# Tuning a nanobody against a bacterial DUF6916 protein

The target is a bacterial protein containing a DUF6916 domain.

Target sequence: MVAKLHKQDFEPHLNEQFIVHSNEIGPVEMDLVKVSGQTTGKLESFSLLFCTAEGKAFRHNTCQVTHPAMGDFPLFLGPVDTGKTDGIYYEAVFNYIINNNKEG

The site spans several strands and their adjoining loops, and the binder is a nanobody.

Starting binder sequence: QVQLQESGGGLVQPGGSLRLSCTASESIISKYNMGWYRQISGKERELVARIGRFGGGTDYSDSVKGRFTITRDNTKNTVYLQMNSLKRGDTAVYYCNAKRLTLDGLTDIWGQGTQVTVSS

Modelled complex:
Amino acid sequence: MVAKLHKQDFEPHLNEQFIVHSNEIGPVEMDLVKVSGQTTGKLESFSLLFCTAEGKAFRHNTCQVTHPAMGDFPLFLGPVDTGKTDGIYYEAVFNYIINNNKEG
Amino acid sequence: QVQLQESGGGLVQPGGSLRLSCTASESIISKYNMGWYRQISGKERELVARIGRFGGGTDYSDSVKGRFTITRDNTKNTVYLQMNSLKRGDTAVYYCNAKRLTLDGLTDIWGQGTQVTVSS
């Protein structure tokens, strides 16, 4: 059982490291290098960009992620081509429908 | 044990410049997110600037944006803080910091600090 993740949960941790547990290559130290997103009408969309120096890549998969302040949570991560050569980049993308019926 | 050594602090007039350096005792800073913090007398230690391991990802407090620049030189195992247009409010002890998260937990290393005094 995992609480819903929001952009604001990650913003304080920009440029911090996360441990991403890949079944394919084991634990990987990743840096959160970008948090992007917007709310448009009833849709909250955001993305996370991570970077690692790890020499082996892993394919799109749901990985358990560990961070000292955020605890343990799953992320669906996949490699992305940024054109940069300073590491391997991974992205997680979130799309939520915003529910405004709290008064009901 | 990894140790951080700051240097370059001192007395400077308002409007002046200083360059702080921080060198690690072992050639390992490429594995760490590096930062500069400061403690103004009577206040809590606060972030000044930090620099990630990749792509020049830098972060500055609003009070120093445009005046201070953090850089790292992994070949010299050193991180720098270039401080321009110094103000009296920049007077503080400046600390170098190195952070790395591994399976064993968070490593959080601090230097001893270097005094910067901005005064006529």
């Amino acid at each position: 059982m995992v609480a819903k993740l929001h952009k604001q949960d990650f913003e304080p941790h920009l440029n911090e490291q996360f441990i991403v547990h890949s079944n394919e290559i084991g634990p990987v130290e990743m840096d959160l290098v970008k948090v992007s997103g917007q709310t448009t009408g009833k849709l909250e969309s955001f993305s996370l960009l991570f970077c690692t120096a790890e020499g082996k890549a892993f394919r799109h998969n749901t990985c358990q992620v560990t961070h000292p302040a955020m605890g343990d949570f799953p992320l669906f991560l996949g490699p992305v081509d940024t054109g940069k050569t300073d590491g391997i980049y991974y992205e997680a993308v979130f799309n939520y429908i915003i529910n405004n019926n709290k008064e009901g | 044990q990894v140790q951080l050594q700051e240097s370059g602090g001192g007395l400077v007039q308002p409007g002046g410049s200083l360059r702080l350096s921080c060198t690690a005792s072992e050639s390992i800073i490429s594995k760490y997110n590096m930062g500069w913090y400061r403690q103004i007398s009577g206040k809590e230690r606060e972030l000044v600037a930090r620099i990630g391991r990749f792509g020049g990802g830098t972060d500055y407090s609003d009070s120093v944006k445009g005046r201070f620049t953090i850089t790292r030189d992994n070949t010299k195992n050193t991180v720098y803080l270039q401080m321009n247009s110094l103000k009296r409010g920049d007077t503080a002890v400046y600390y170098c910091n190195a952070k790395r998260l591994t399976l064993d937990g968070l490593t959080d290393i601090w230097g001893q600090g270097t005094q910067v005094t901005v005064s006529s």

The target's site offers acidic side chains (E16, E29, D31, D86), amides (N15, Q17) and nonpolar surface (F18, I19, P27, V33, P68). Numbering runs sequentially along each chain and follows no antibody scheme. All structures and binding outcomes here are computed rather than measured. Each trial mutates the baseline, the best binder so far, and only an improvement replaces it.

## Trial 1: R53P/L103I

R53 in CDR2 forms salt bridges with target E29 and D31, hydrogen-bonds to the E29 backbone and touches Q17. L103 in CDR3 rests on target P27. With R53P/L103I in place, predicted engagement is far worse than the baseline's. No reliable complex emerges. Losing the salt bridges is a plausible cause, though neither mutation is tested alone.

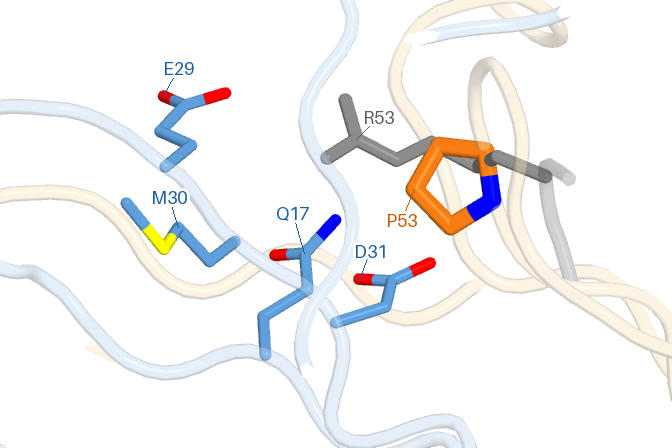
R53P beside target Q17, E29 and D31, with the old side chain gray, the new one orange and target residues blue. The close-ups each come from a single predicted structure, whose polar contacts are dashed; some don't hold up in repeat predictions, and the text doesn't count them.

## Trial 2: G52Y/F54I

In CDR2, G52 makes no lasting contact, while F54 lies against target D31, C51, T52 and A53. Following G52Y/F54I, the binder is expected to bind less tightly. Its placement is uncertain, so either added bulk at 52 or the lost ring at 54 could be responsible.

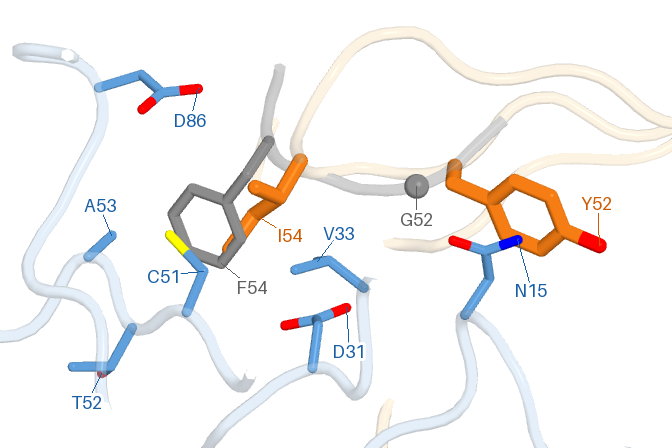
G52Y/F54I with target N15, D31, C51, T52 and A53.

## Trial 3: G52Y/G57P

Of these CDR2 glycines, G52 has no regular partner and G57 grazes target N15. Once G52Y/G57P is introduced, the binder is predicted to bind more loosely. No dependable structure shows why, although replacing two flexible glycines may restrict the loop.

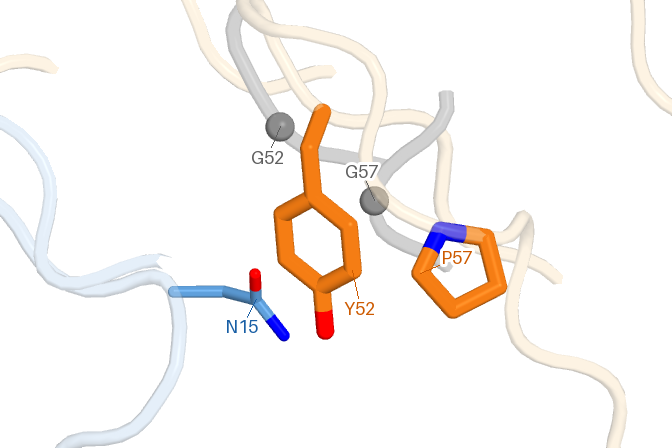
G52Y/G57P with target N15.

## Trial 4: R100A

R100 in CDR3 forms a salt bridge with target E29. In a word, the prediction for R100A is worse. The new contacts are uncertain, but alanine cannot pair with a carboxylate, which suggests that the bridge contributes.

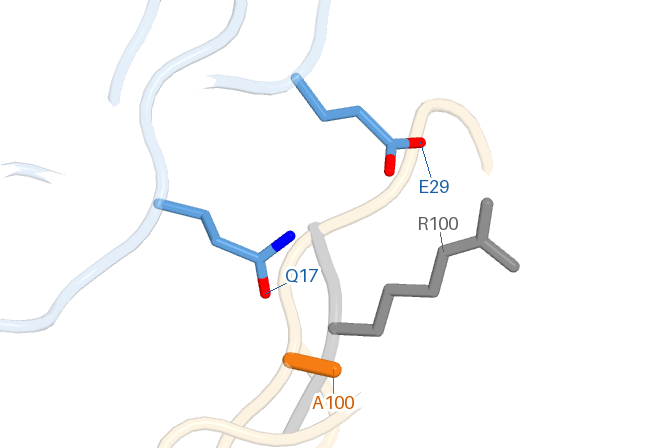
R100A with target Q17 and E29.

## Trial 5: G57P

Binder G57 only brushes target N15. With G57P present, the modeled grip stays about the same, so glycine is retained. Proline touches target L14, N15 and V33, and its backbone hydrogen-bonds to N15. Binder G55 meanwhile loses its backbone hydrogen bond to target D86, perhaps offsetting those gains.

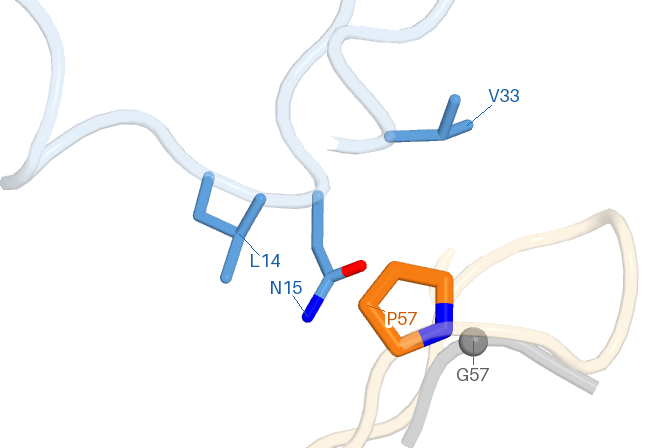
G57P with target L14, N15 and V33.

## Trial 6: G52Y/L103A

Binder G52 lacks a stable contact, and L103 leans on target P27. G52Y/L103A improves predicted binding and becomes the baseline. Y52 settles against target N15, and A103 still reaches target P27. The bond from G55 to target D86 disappears, as does the contact of L101 with target F18. Since G52Y appeared in two losing pairs, tyrosine may suit this interface only alongside the smaller residue at 103.

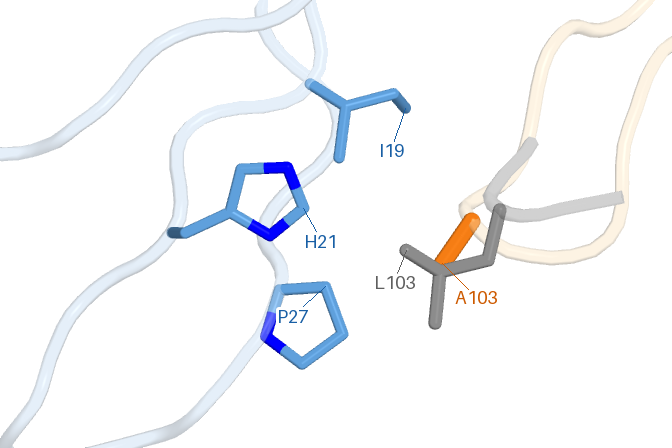
L103A with target I19, H21 and P27.

## Trial 7: N33D

N33 in CDR1 now lightly touches target N15, Q17 and D31. With N33D in place, modeled engagement is far worse than the baseline's. No trustworthy arrangement is found. Aspartate is about the size of asparagine but negative, so repulsion from target D31 is a likely explanation.

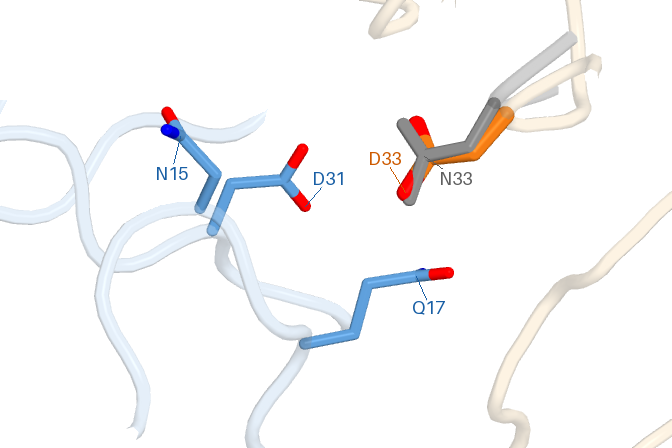
N33D with target N15, Q17 and D31.

## Trial 8: R100K/L101K

In CDR3, R100 pairs with target E29. L101 nestles against target Q17, I19 and P68, and its backbone hydrogen-bonds to Q17. Following R100K/L101K, the binder is expected to bind much less tightly. The complex is poorly defined. Lysine preserves the charge at 100 but brings a charge to largely nonpolar surroundings at 101, making the latter the likelier, though unproven, cause.

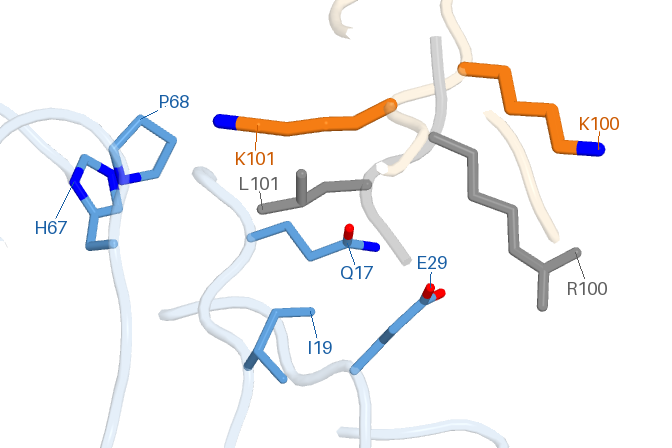
R100K/L101K with target Q17, I19, E29 and P68.

## Trial 9: L101P

Binder L101 holds target Q17 through its backbone and also contacts I19 and P68. Once L101P is introduced, the binder is predicted to bind far more loosely. Its position cannot be established. Proline lacks a backbone NH and leucine's reach, so it may disrupt both hydrogen bonding and packing.

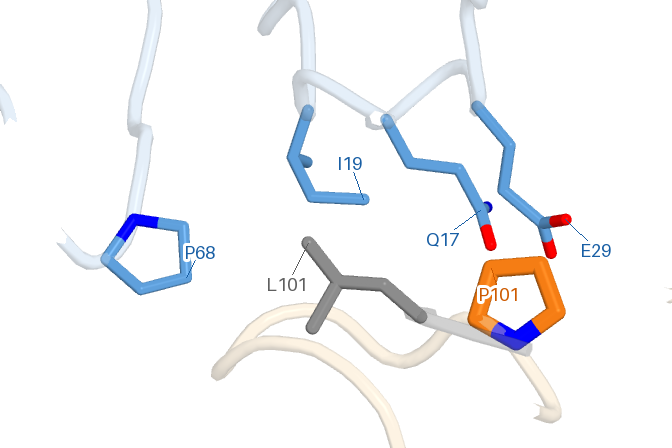
L101P, laid onto the earlier design's pose, with target Q17, I19, E29 and P68.

## Trial 10: Y52F/R53Y

Binder Y52 touches target N15, while R53 meets target Q17 and bridges to E29 and D31. In short, the prediction for Y52F/R53Y is far worse. No clear binding geometry results. Both variants lacking R53 fare badly, pointing to its charge, although each carries a second mutation.

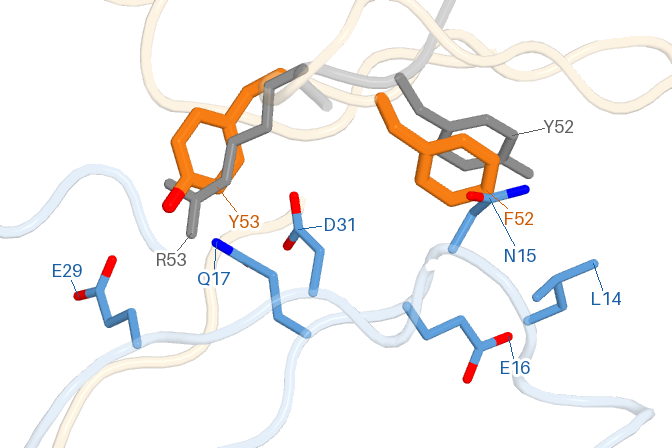
Y52F/R53Y with target N15, Q17, E29 and D31.

## Trial 11: F54W/G57P

Binder F54 covers target D31, C51, T52 and A53, while G57 now has no consistent partner. Provided F54W/G57P is present, the hold on the target is predicted to tighten, and both mutations are carried forward. W54 lies against target N15, D31 and V33 and hydrogen-bonds to N15. P57 also meets target N15, and L101 regains target F18. Tryptophan's larger ring and NH donor may suit this partly polar patch.

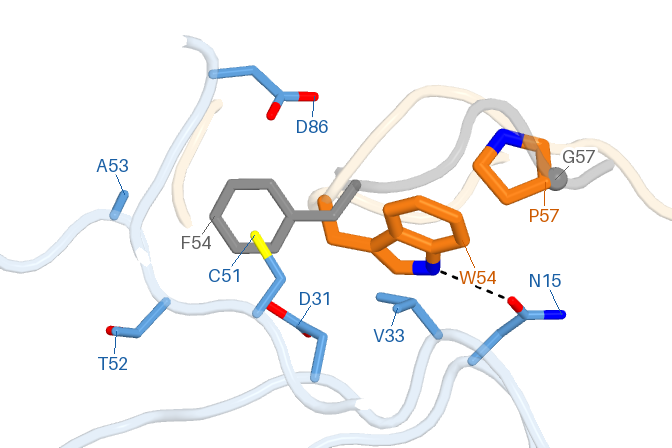
F54W/G57P with target N15, D31, V33, C51, T52 and A53.

## Trial 12: N33V/A103L

Binder N33 skims target N15 and Q17, and A103 sits on target P27. N33V/A103L weakens predicted binding. V33 finds no steady partner, L103 still touches target P27, and W54 gains target T52. Leucine's bulk brings it no additional partner, but the penalty could equally come from losing the amide at 33.

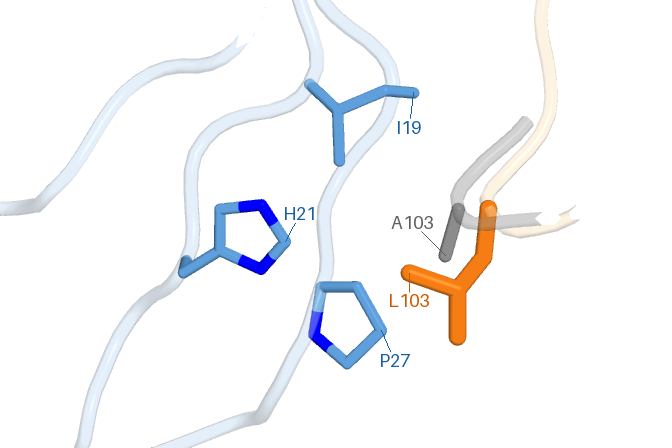
A103L with target I19, H21 and P27.

## Trial 13: Y52R

Binder Y52 rests against target N15. With Y52R in place, predicted engagement roughly matches the baseline's, and tyrosine stays. R52 hydrogen-bonds to target N15 and forms a salt bridge with D31. Binder N33 and R53 gain hydrogen bonds, but R53 loses packing against target Q17 and D31, and A103 leaves target P27. The polar gains may balance the lost packing.

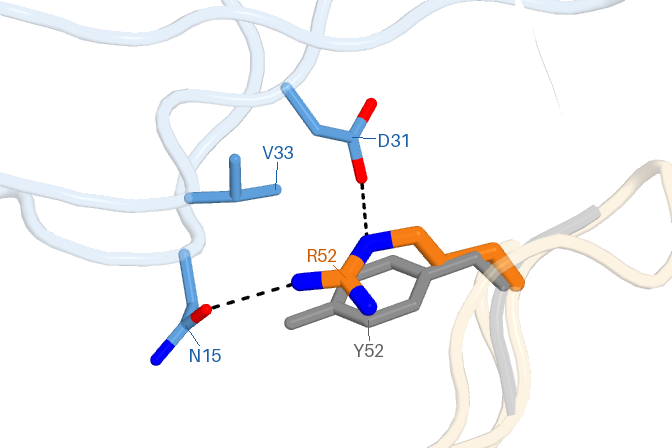
Y52R, with the old binder laid onto the new pose, beside target N15, D31 and V33.

## Trial 14: Y52A/A103M

Binder Y52 and A103 contact target N15 and P27, respectively. Following Y52A/A103M, the binder is expected to bind far less tightly. No convincing complex is obtained. Too little side chain at 52, too much at 103, or both could account for the drop.

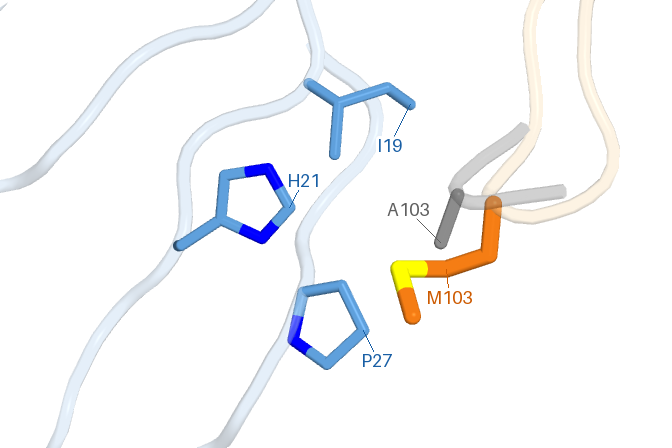
A103M with target I19, H21 and P27.

## Trial 15: Y52G/W54L

Both binder rings touch target N15, and W54 also hydrogen-bonds to it and meets target D31 and V33. Once Y52G/W54L is introduced, the binder is predicted to bind much more loosely. G52 has no lasting contact, and L54 lies against target D31, C51 and T52. Gains elsewhere, including a salt bridge from R50 to target E16, apparently cannot replace the aromatic pair.

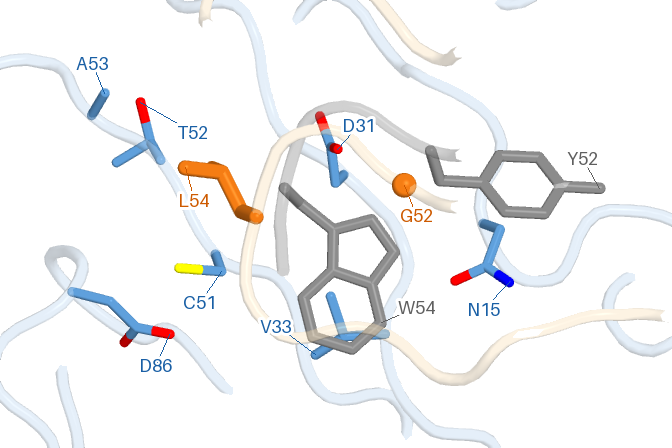
Y52G/W54L with target N15, D31, V33, C51 and T52.

## Trial 16: P57G

Binder P57 sits against target N15. In a word, the prediction for P57G is neutral, so proline remains. Glycine makes only glancing contact with that asparagine. Because proline is dispensable here, the improvement in trial 11 appears to come chiefly from F54W.

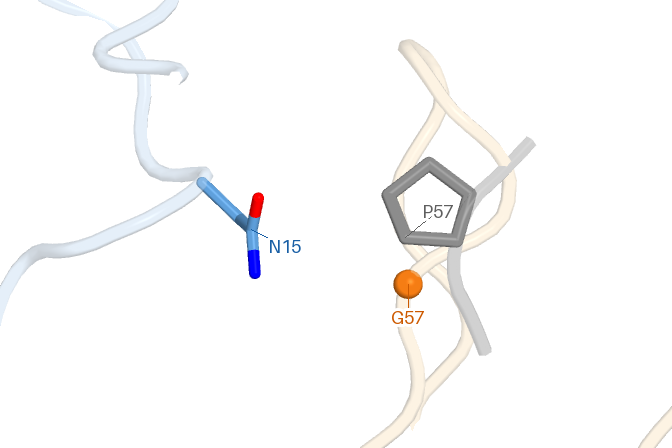
P57G with target N15.

## Trial 17: K31Q

K31 in CDR1 makes only marginal contact with target Q17. With K31Q present, the modeled hold loosens sharply. Glutamine has no persistent partner. The contacts do not explain so large a loss, though lysine might supply longer-range attraction to the acidic site.

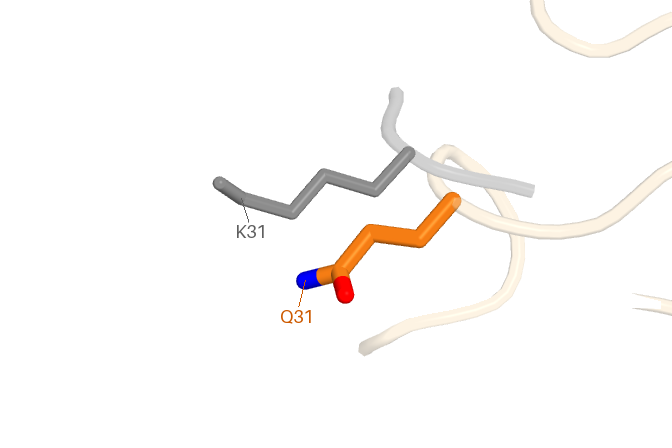
K31Q, with no target residue close enough to be drawn.

## Trial 18: G55H

G55 in CDR2 has no stable target contact in the baseline. G55H improves predicted binding and is kept. Histidine presses against target D86 and hydrogen-bonds to it. Its polar ring probably helps by engaging an acidic loop residue that the starting glycine reached through its backbone.

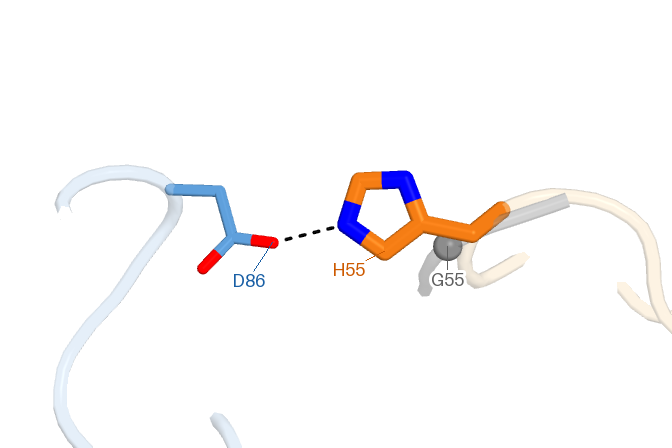
G55H with target D86.

## What this target wants from a binder

The best design carries G52Y/F54W/G55H/G57P/L103A. It is predicted to bind far better than the starting nanobody, and its interface is modeled with confidence.

Final binder sequence: QVQLQESGGGLVQPGGSLRLSCTASESIISKYNMGWYRQISGKERELVARIYRWHGPTDYSDSVKGRFTITRDNTKNTVYLQMNSLKRGDTAVYYCNAKRLTADGLTDIWGQGTQVTVSS

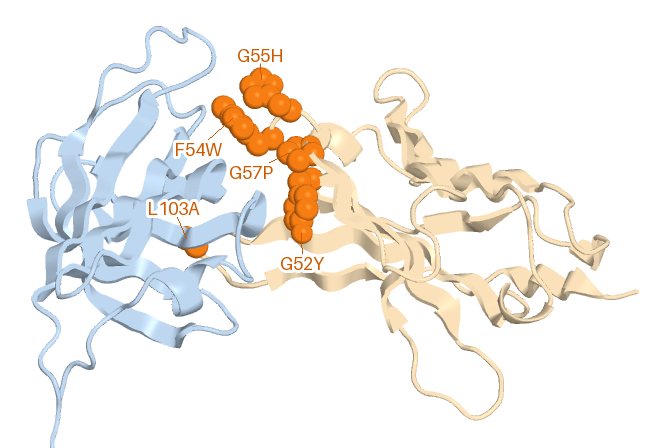
The whole final complex, with the target pale blue, the binder pale orange and side chains that differ from the start as orange spheres.

The predictions favor positive charge facing the target's acidic strand, with R53 pairing with target E29 and D31, and R100 with target E29. They also favor nonpolar leucine at 101, which covers target Q17, F18, I19 and P68 while its backbone bonds to Q17.

In CDR2, they favor tryptophan at 54, which in the final model spreads over target D31, V33, C51, T52, A53 and D86, and hydrogen-bonding histidine at 55. Tyrosine and arginine serve about equally at 52, both reaching target N15, and position 57 accepts glycine or proline. A small residue seems preferable at 103, although that position is never changed alone.

The predictions argue against an acid at binder position 33, proline at 101, and removing the charge of K31 or R100. On the less direct evidence of paired mutations, they also discourage replacing R53, placing lysine at 101, or shrinking 52 and 54 together.